The target is a type II toxin-antitoxin system RelE/ParE family toxin.

Target sequence: MTVRFTRRAIDDIARIFTYLDERSPAGAFSVKRALKRTIETIETFPMGGRVSGWKELRERPVSPYPYVVYWAVEGEDVLIIHIRHAARRPPE

Starting antibody Fv, numbered sequentially along each chain: VH: QVQLQESGPGLVKPSQTLSLSCTVSGGSITSSDYYWSWIRQYPGKGLEWIGYIYKGDETHYNPSLKSRITISQHTSENQFSLKLNSVTVADTAVYYCARLVEETPENSYFDIWGQGTMVTVSS VL: QSVLTQPPSASGSPGQSVTISCTGTSSDVGKLKYVSWYQHHPGKAPKLIISEVSKRPSGVPDRFSGSKSGNTASLTVSGLQAEDEAEYYCSSAVRIFLWVFGGGTKLTVL

Predicted complex (target, then binder):
């Protein structure tokens, strides 16, 4: 599996870490490690995570932090499409 | 405050390329919060999503039109454009630009639209 | 065929309520989670009137309401006024990077 990122996902990451670095560089480092581990888990188990309303869309929290990674599997690729703060309630 | 306005020729001959621009005022097309979209309405039919662009280089197109579409951003003019190649009479429609808000990949909506521009494909 | 089905027309008298449905009709749609509704008067820009199934943007009268049950979304216009005469479209993203609209409903105020 090859992991790729949309421009949107790259910008989401940039905004998150700009915000965190201003407040706590040590906290930003911890979240960065957790995000890296989350993406590695997605690469290893791309059919894991919570399935959204579309069978190709999946999500996984960046535990223990309040961030969510959204991805899809397209053939042999994992595409990270959106990363957001989990403060907003997920849809039911 | 944010407004979108389509511009371009109202008449295009078959086999030519349809070129339209959308000018954004009161906001920036380089915002990381929005996708910038093209949508069209056929006479006697509903709306069809054509495609959208994010931050200048991330494009997503309707598969039914993908081989004929190019959407581009023109940052200095605060505009984005549609090119549709090899048009036929079937491409006659009112063309709208619209701003897409994406809360999550599943939860998105077009919050601001232009007034539309009629394009007729005829000899 | 359209993956989102709307009735082609609806009508009501001033002061009455009208409900317009939007049903996902293809296995490719899956379970509808979010639907948005647009009002379109000919010659004008379409206007978002409902997002996220039931949210009204600022400036939209509270006589417009949205709901969903199963794979059918509904737009209700209560207290009909002459200005509500317009075309109404539902819309949803049906997969990653693919948007569809319903066929549209022409609402006539009698």
């Amino acid at each position: 599996m090859t992991v790729r990122f949309t421009r949107r996902a790259i910008d989401d990451i940039a905004r998150i870490f700009t915000y965190l670095d201003e407040r706590s560089p040590a906290g930003a480092f911890s979240v960065k490690r957790a995000l890296k581990r989350t993406i590695e888990t997605i690469e290893t188990f791309p059919m894991g995570g919570r399935v959204s309303g579309w069978k190709e869309l999946r999500e996984r929290p960046v535990s223990p932090y309040p961030y969510v990674v959204y991805w899809a599997v397209e053939g042999e690729d994992v595409l990270i499409i959106h990363i957001r703060h989990a403060a907003r309630r997920p849809p039911e | 405050q944010v407004q979108l306005q389509e511009s371009g020729p109202g008449l295009v001959k078959p086999s030519q390329t349809l070129s339209l621009s959308c000018t954004v005022s009161g906001g920036s097309i380089t915002s990381s919060d929005y996708y910038w979209s093209w949508i069209r309405q056929y006479p006697g039919k509903g709306l069809e999503w054509i495609g959208y662009i994010y931050k200048g280089d991330e494009t997503h197109y309707n598969p039914s039109l993908k081989s004929r579409i190019t959407i581009s951003q023109h940052t200095s003019e605060n505009q984005f454009s549609l090119k549709l190649n090899s048009v036929t009479v079937a491409d006659t429609a009112v063309y709208y630009c619209a701003r897409l808000v994406e809360e999550t990949p599943e939860n998105s909506y077009f919050d601001i639209w232009g007034q539309g521009t009629m394009v007729t494909v005829s000899s | 065929q359209s993956v989102l089905t709307q009735p082609p027309s609806a009508s009501g008298s001033p002061g009455q309520s009208v409900t317009i449905s939007c049903t996902g009709t293809s296995s490719d749609v899956g379970k509808l989670k979010y639907v948005s509704w647009y009002q379109h008067h000919p010659g004008k820009a379409p206007k978002l009137i409902i997002s996220e199934v039931s949210k009204r943007p600022s400036g939209v009268p509270d006589r417009f309401s949205g709901s969903k049950s199963g794979n059918t979304a509904s737009l209700t216009v209560s207290g009909l006024q002459a200005e509500d005469e317009a075309e109404y479209y539902c819309s949803s993203a049906v997969r990653i990077f693919l948007w569809v609209f319903g066929g549209g409903t022409k609402l006539t105020v009698l």

All structures and binding outcomes described here are computed predictions, not measurements.

Heavy-chain Tyr54, in CDR-H2, lies against target Arg7, Arg8 and Asp11 and hydrogen-bonds to Asp11. Is Y54Q predicted to make a better, worse or equivalent binder?

A far worse one. Glutamine still meets both arginines of this target helix but loses Asp11, and heavy-chain Asp57 loses its salt bridge to target Arg7. The smaller side chain probably cannot span the same patch.

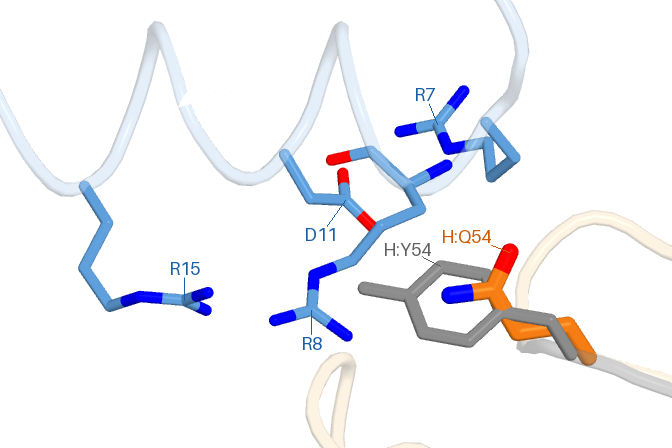
Heavy-chain Y54Q, with the old side chain in gray, the new one in orange, and target Arg7, Arg8, Asp11 and Arg15 in blue. The close-ups each come from a single predicted structure, whose polar contacts are dashed; the text follows the consensus of the predictions, so the two can differ.

If you tried heavy-chain Y54K, replacing that same tyrosine beside target Asp11, what would you anticipate?

A large decline in predicted binding. Lysine forms no salt bridge with Asp11 and rests only against target Arg7 and Arg8, where its positive charge is probably unwelcome.

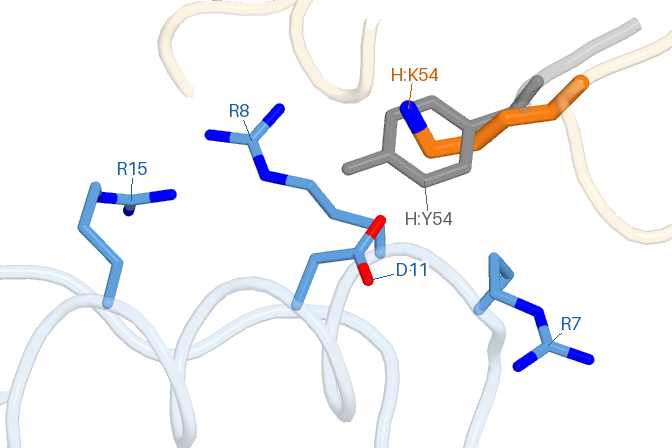
Heavy-chain Y54K beside target Arg7, Arg8, Asp11 and Arg15.

Light-chain Val94, in CDR-L3, hydrogen-bonds through its backbone to target Trp54. Does V94F reduce the binder's hold?

No, the predicted hold is about the same. The backbone bond persists, and although neighbors gain contacts, the ring itself adds none, suggesting that this side chain matters little.

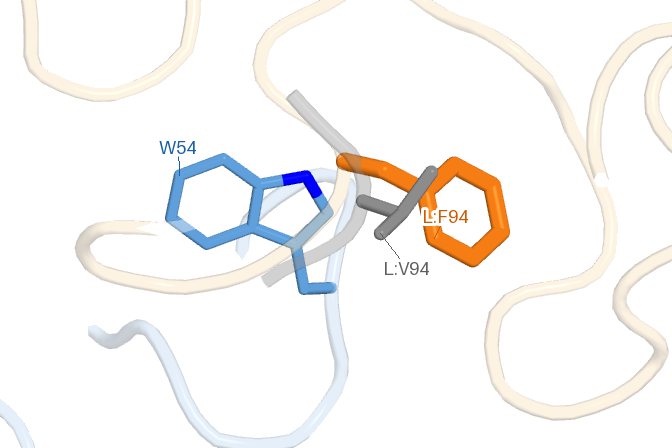
Light-chain V94F beside target Trp54.

Evaluate light-chain V94Y, at the same backbone contact with target Trp54: better, worse or equivalent?

Equivalent, by prediction. Tyrosine only grazes Trp54 and the backbone bond is gone, so even that bond appears dispensable.

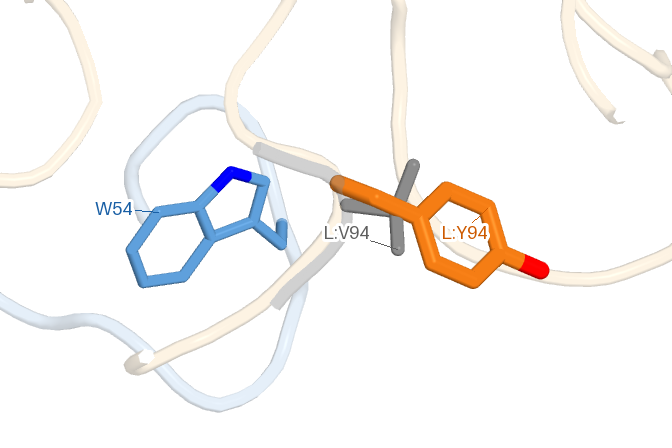
Light-chain V94Y beside target Trp54.

Heavy-chain Glu102, in CDR-H3, forms a salt bridge with target Arg8, and both touches and hydrogen-bonds to target His82. What would you expect from E102D?

Essentially no change in predicted binding. Aspartate gives up the packing but keeps the salt bridge and hydrogen bond, which may be why the shorter acid serves equally well.

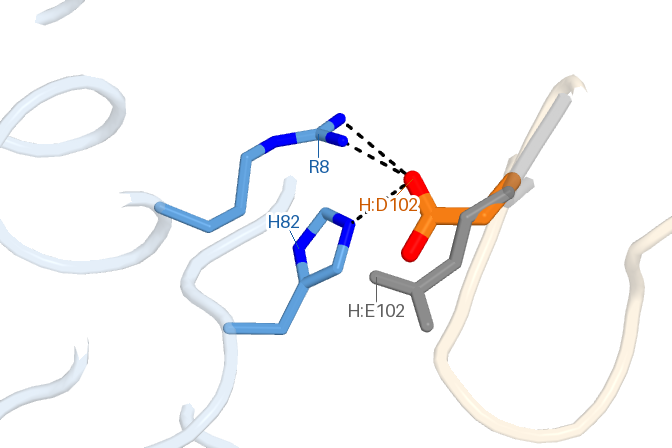
Heavy-chain E102D with target Arg8 and His82.

Does heavy-chain E102M, which removes the charge paired with target Arg8, loosen the hold?

No, the predicted hold becomes firmer, and this variant becomes the parent. Methionine lies against target His82 while its backbone bonds to Arg8. Heavy-chain Tyr35 gains hydrogen bonds to both, and heavy-chain Glu103 gains a salt bridge to target Arg84. A flexible nonpolar residue may let its neighbors take over the polar work.

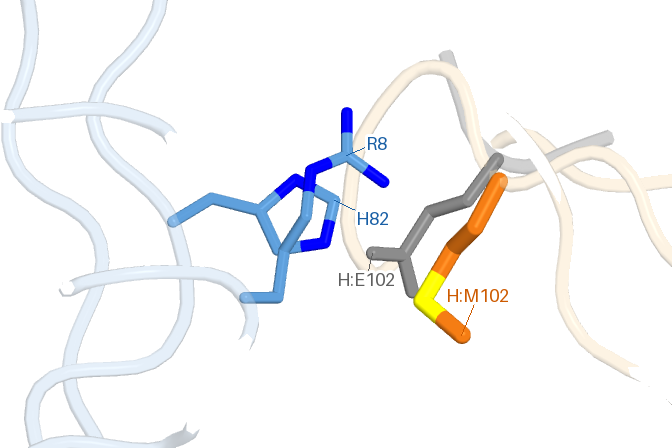
Heavy-chain E102M with target Arg8 and His82.

Heavy-chain Glu106, in CDR-H3, touches target Ser52, Trp54 and Leu57, hydrogen-bonds to Ser52 and the Gly53 backbone, and sits near the like-charged Glu59. If you tried E106Y, what would follow?

Essentially no predicted change. Tyrosine keeps the packing while dropping both the hydrogen bonds and the repulsion, effects that may offset each other.

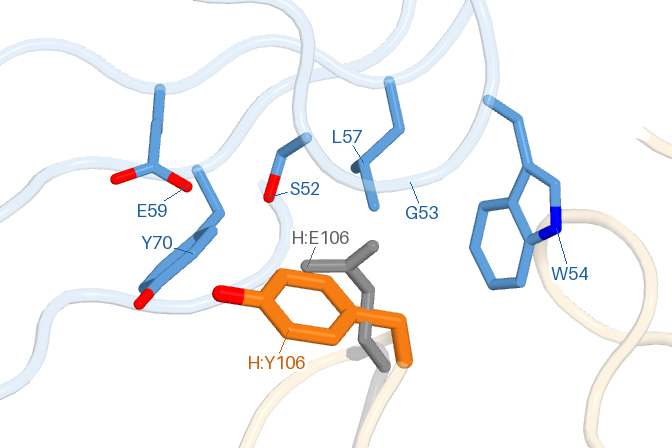
Heavy-chain E106Y among target Ser52, Gly53, Trp54, Leu57 and Glu59.

In the parent carrying Met102, heavy-chain Tyr54 still rests on target Arg7 and Arg8 and bonds to Asp11. Is Y54K better, worse or equivalent in this setting?

Far worse, by prediction. The variant cannot be placed reliably on the target, so its contacts are unknown. Evidently the CDR-H3 mutation does not make up for losing this tyrosine.

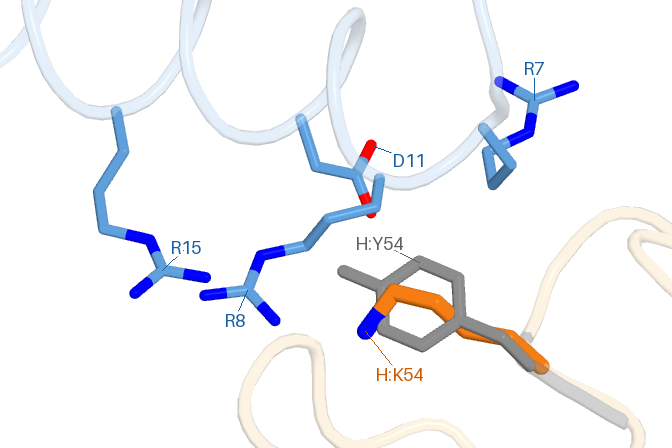
Heavy-chain Y54K laid onto the parent's pose, with target Arg7, Arg8, Asp11 and Arg15.

Heavy-chain Y54W offers the same target helix a larger ring, without the hydroxyl that bonds to Asp11. What do you anticipate?

A decline in predicted binding, though milder than with glutamine or lysine. Tryptophan covers target Arg7, Arg8 and Asp11 but makes no hydrogen bond to them. Together, these variants suggest that both the ring and the hydroxyl of tyrosine contribute.

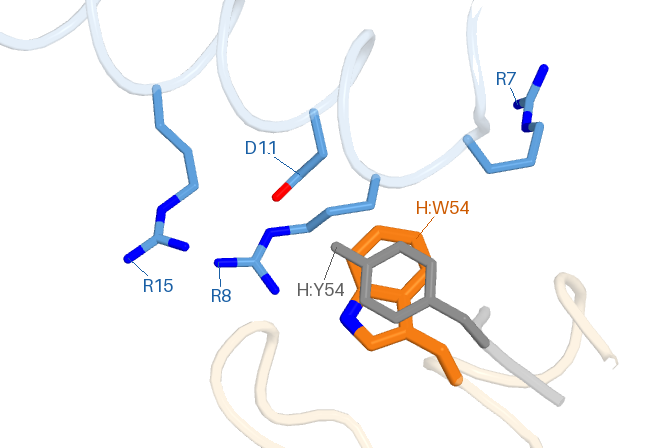
Heavy-chain Y54W beside target Arg7, Arg8, Asp11 and Arg15.

Light-chain Arg95, in CDR-L3, only brushes target Trp54 and Glu56. Does R95K weaken the hold?

No, the modelled hold is essentially unaffected. Lysine stays in faint contact with Trp54 and preserves the positive charge, so it probably disturbs little.

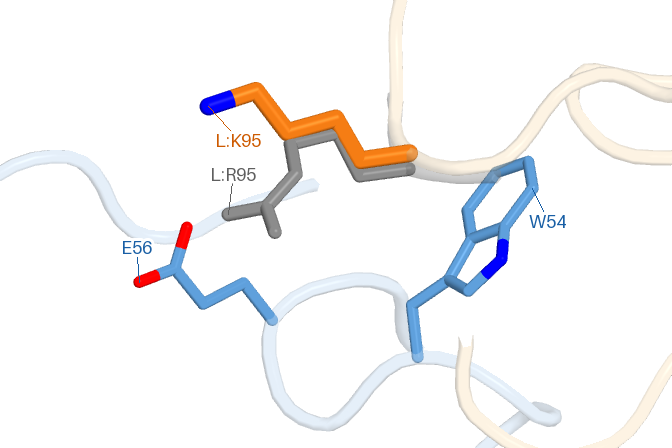
Light-chain R95K near target Trp54 and Glu56.

Light-chain Lys33, in CDR-L1, has no lasting contact with the target in the parent. Evaluate K33R: better, worse or equivalent?

Equivalent in predicted binding. Arginine skims target Ser52, Gly53, Pro90 and Pro91, apparently too lightly to matter.

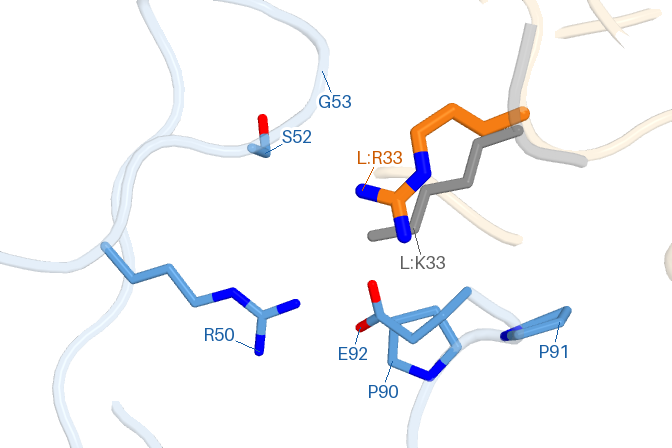
Light-chain K33R near target Arg50, Ser52, Gly53, Pro90 and Pro91.

Heavy-chain Pro105, in CDR-H3, nestles against Leu57, Tyr70 and His82 on the target's strands. If you tried P105Q, what would you expect?

A large predicted decline. Glutamine contacts target Trp54 and Ile81 instead, and heavy-chain Tyr35 and Met102 lose interactions with target His82. Proline's compact, rigid ring probably both fits this largely nonpolar surface and keeps the loop in shape.

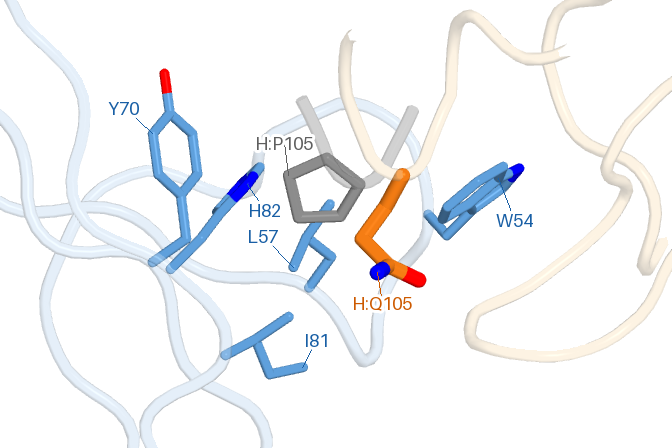
Heavy-chain P105Q among target Trp54, Leu57, Tyr70, Ile81 and His82.

Does light-chain K33Y, replacing the lysine that lacks a steady target partner, reduce the hold?

Yes, the predicted hold is reduced. Tyrosine touches target Gly53 and bonds to its backbone, but heavy-chain Glu103 loses its salt bridge to target Arg84. The contacts give no clear cause, though the tolerance of arginine suggests that charge or flexibility helps here.

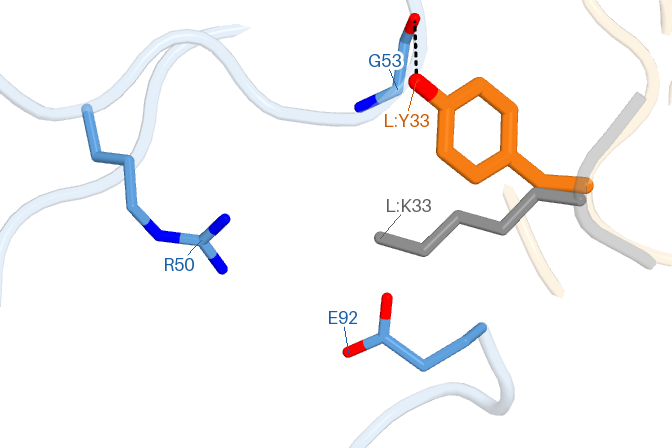
Light-chain K33Y near target Arg50, Gly53 and Glu92.

Light-chain Ala93, in CDR-L3, sits against target Trp54. Is A93L a better, worse or equivalent binder?

Equivalent, as modelled. Leucine meets the same tryptophan, and its extra bulk seems to add nothing. The salt bridge from heavy-chain Glu103 to target Arg84 disappears here too, so its loss alone is unlikely to explain the previous result.

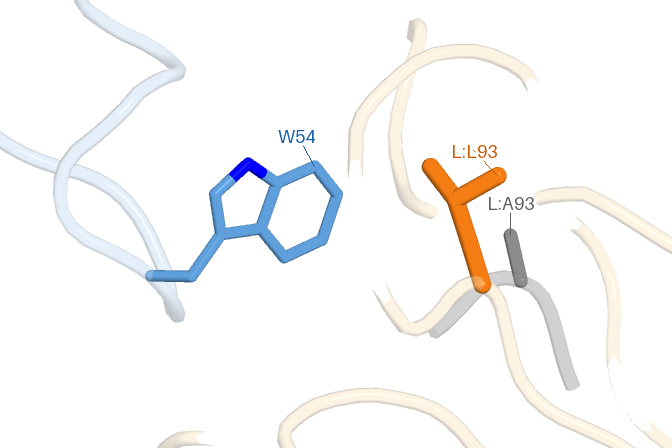
Light-chain A93L beside target Trp54.

Light-chain R95M removes the charge from the arginine that grazes target Trp54 and Glu56. What outcome would you anticipate?

A decline in predicted binding. The antibody adopts a different pose, with the methionine against target Phe29, Lys32 and Arg33. Since lysine is tolerated, a positive charge here may help favor the original site despite making little direct contact.

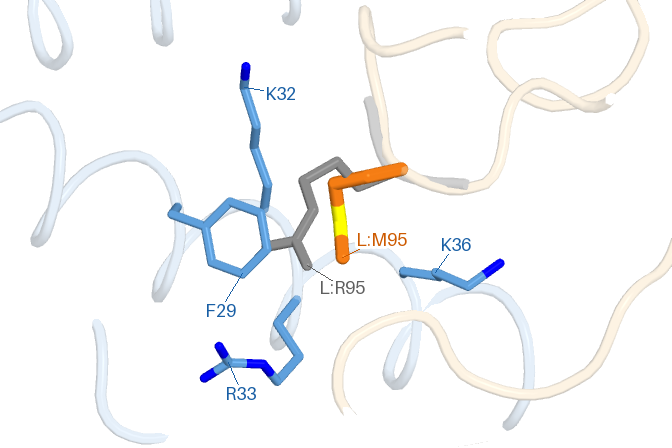
Light-chain R95M, with the parent laid onto the variant's pose, near target Phe29, Lys32, Arg33 and Lys36.

Heavy-chain Glu106 still bonds to target Ser52 and Gly53 and lies on Trp54 and Leu57, close to Glu59. Does trimming it with E106A loosen the hold?

No, the predicted hold becomes firmer, and this variant is the new parent. Alanine touches only target Trp54, while light-chain Lys33 now reaches target Gly53 and heavy-chain Glu58 regains packing against target Arg7. Relief of repulsion may help, but tyrosine also removes the charge without benefit, so small size probably matters too.

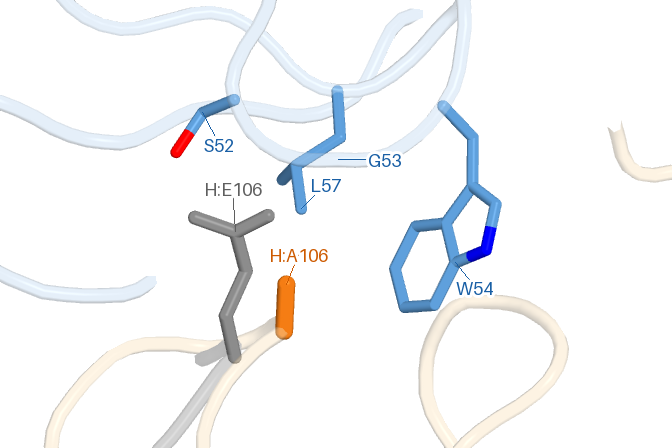
Heavy-chain E106A among target Ser52, Gly53, Trp54 and Leu57.

Heavy-chain Lys55, in CDR-H2, leans on target Asp11 and forms a salt bridge with it. Evaluate K55R: better, worse or equivalent?

Equivalent by prediction, so the parent stands. Arginine keeps both interactions, and heavy-chain Ser32 gains a hydrogen bond to target Arg15, but the new side chain's approach to target Arg7 may cancel any benefit.

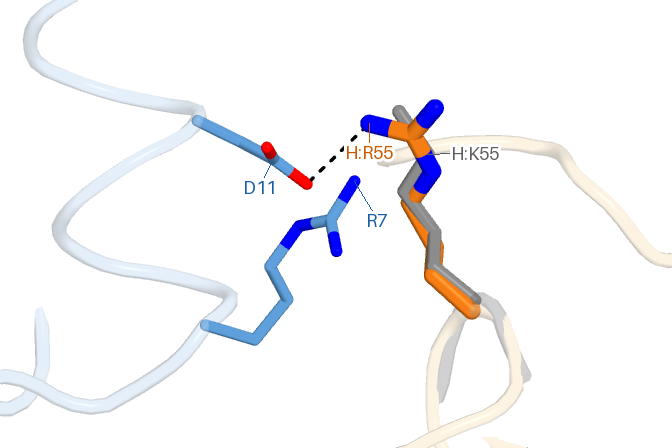
Heavy-chain K55R beside target Arg7 and Asp11.

The best design carries heavy-chain E102M+E106A and is predicted to bind far better than the starting antibody, with a confidently modelled interface.

Final sequence: VH: QVQLQESGPGLVKPSQTLSLSCTVSGGSITSSDYYWSWIRQYPGKGLEWIGYIYKGDETHYNPSLKSRITISQHTSENQFSLKLNSVTVADTAVYYCARLVMETPANSYFDIWGQGTMVTVSS VL: QSVLTQPPSASGSPGQSVTISCTGTSSDVGKLKYVSWYQHHPGKAPKLIISEVSKRPSGVPDRFSGSKSGNTASLTVSGLQAEDEAEYYCSSAVRIFLWVFGGGTKLTVL

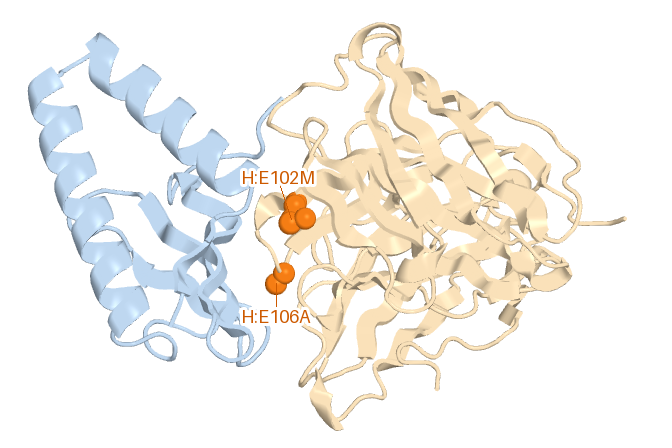
The final complex, with the target in pale blue, the binder in pale orange and the side chains of heavy-chain E102M+E106A as orange spheres.

Against the target helix bearing Arg7, Arg8 and Asp11, the predictions favor tyrosine at heavy-chain position 54, with its ring on the arginines and its hydroxyl bonded to the aspartate. Either lysine or arginine at heavy-chain position 55 can pair with that aspartate. Over the target's strands, they favor heavy-chain Pro105 and a nonpolar methionine at position 102, with heavy-chain Tyr35 supplying hydrogen bonds to target Arg8 and His82. Beside target Trp54, heavy-chain position 106 does best with small, neutral alanine. Light-chain Ile96 and Phe97 cover the hydrophobic patch at target Leu79 and Ile81, though no variant tests them.

The predictions argue against replacing heavy-chain Tyr54 or Pro105, and against trading the positive charges at light-chain positions 33 and 95 for the neutral residues tried. Extra bulk at light-chain positions 93 and 94 is tolerated but brings no expected gain in binding.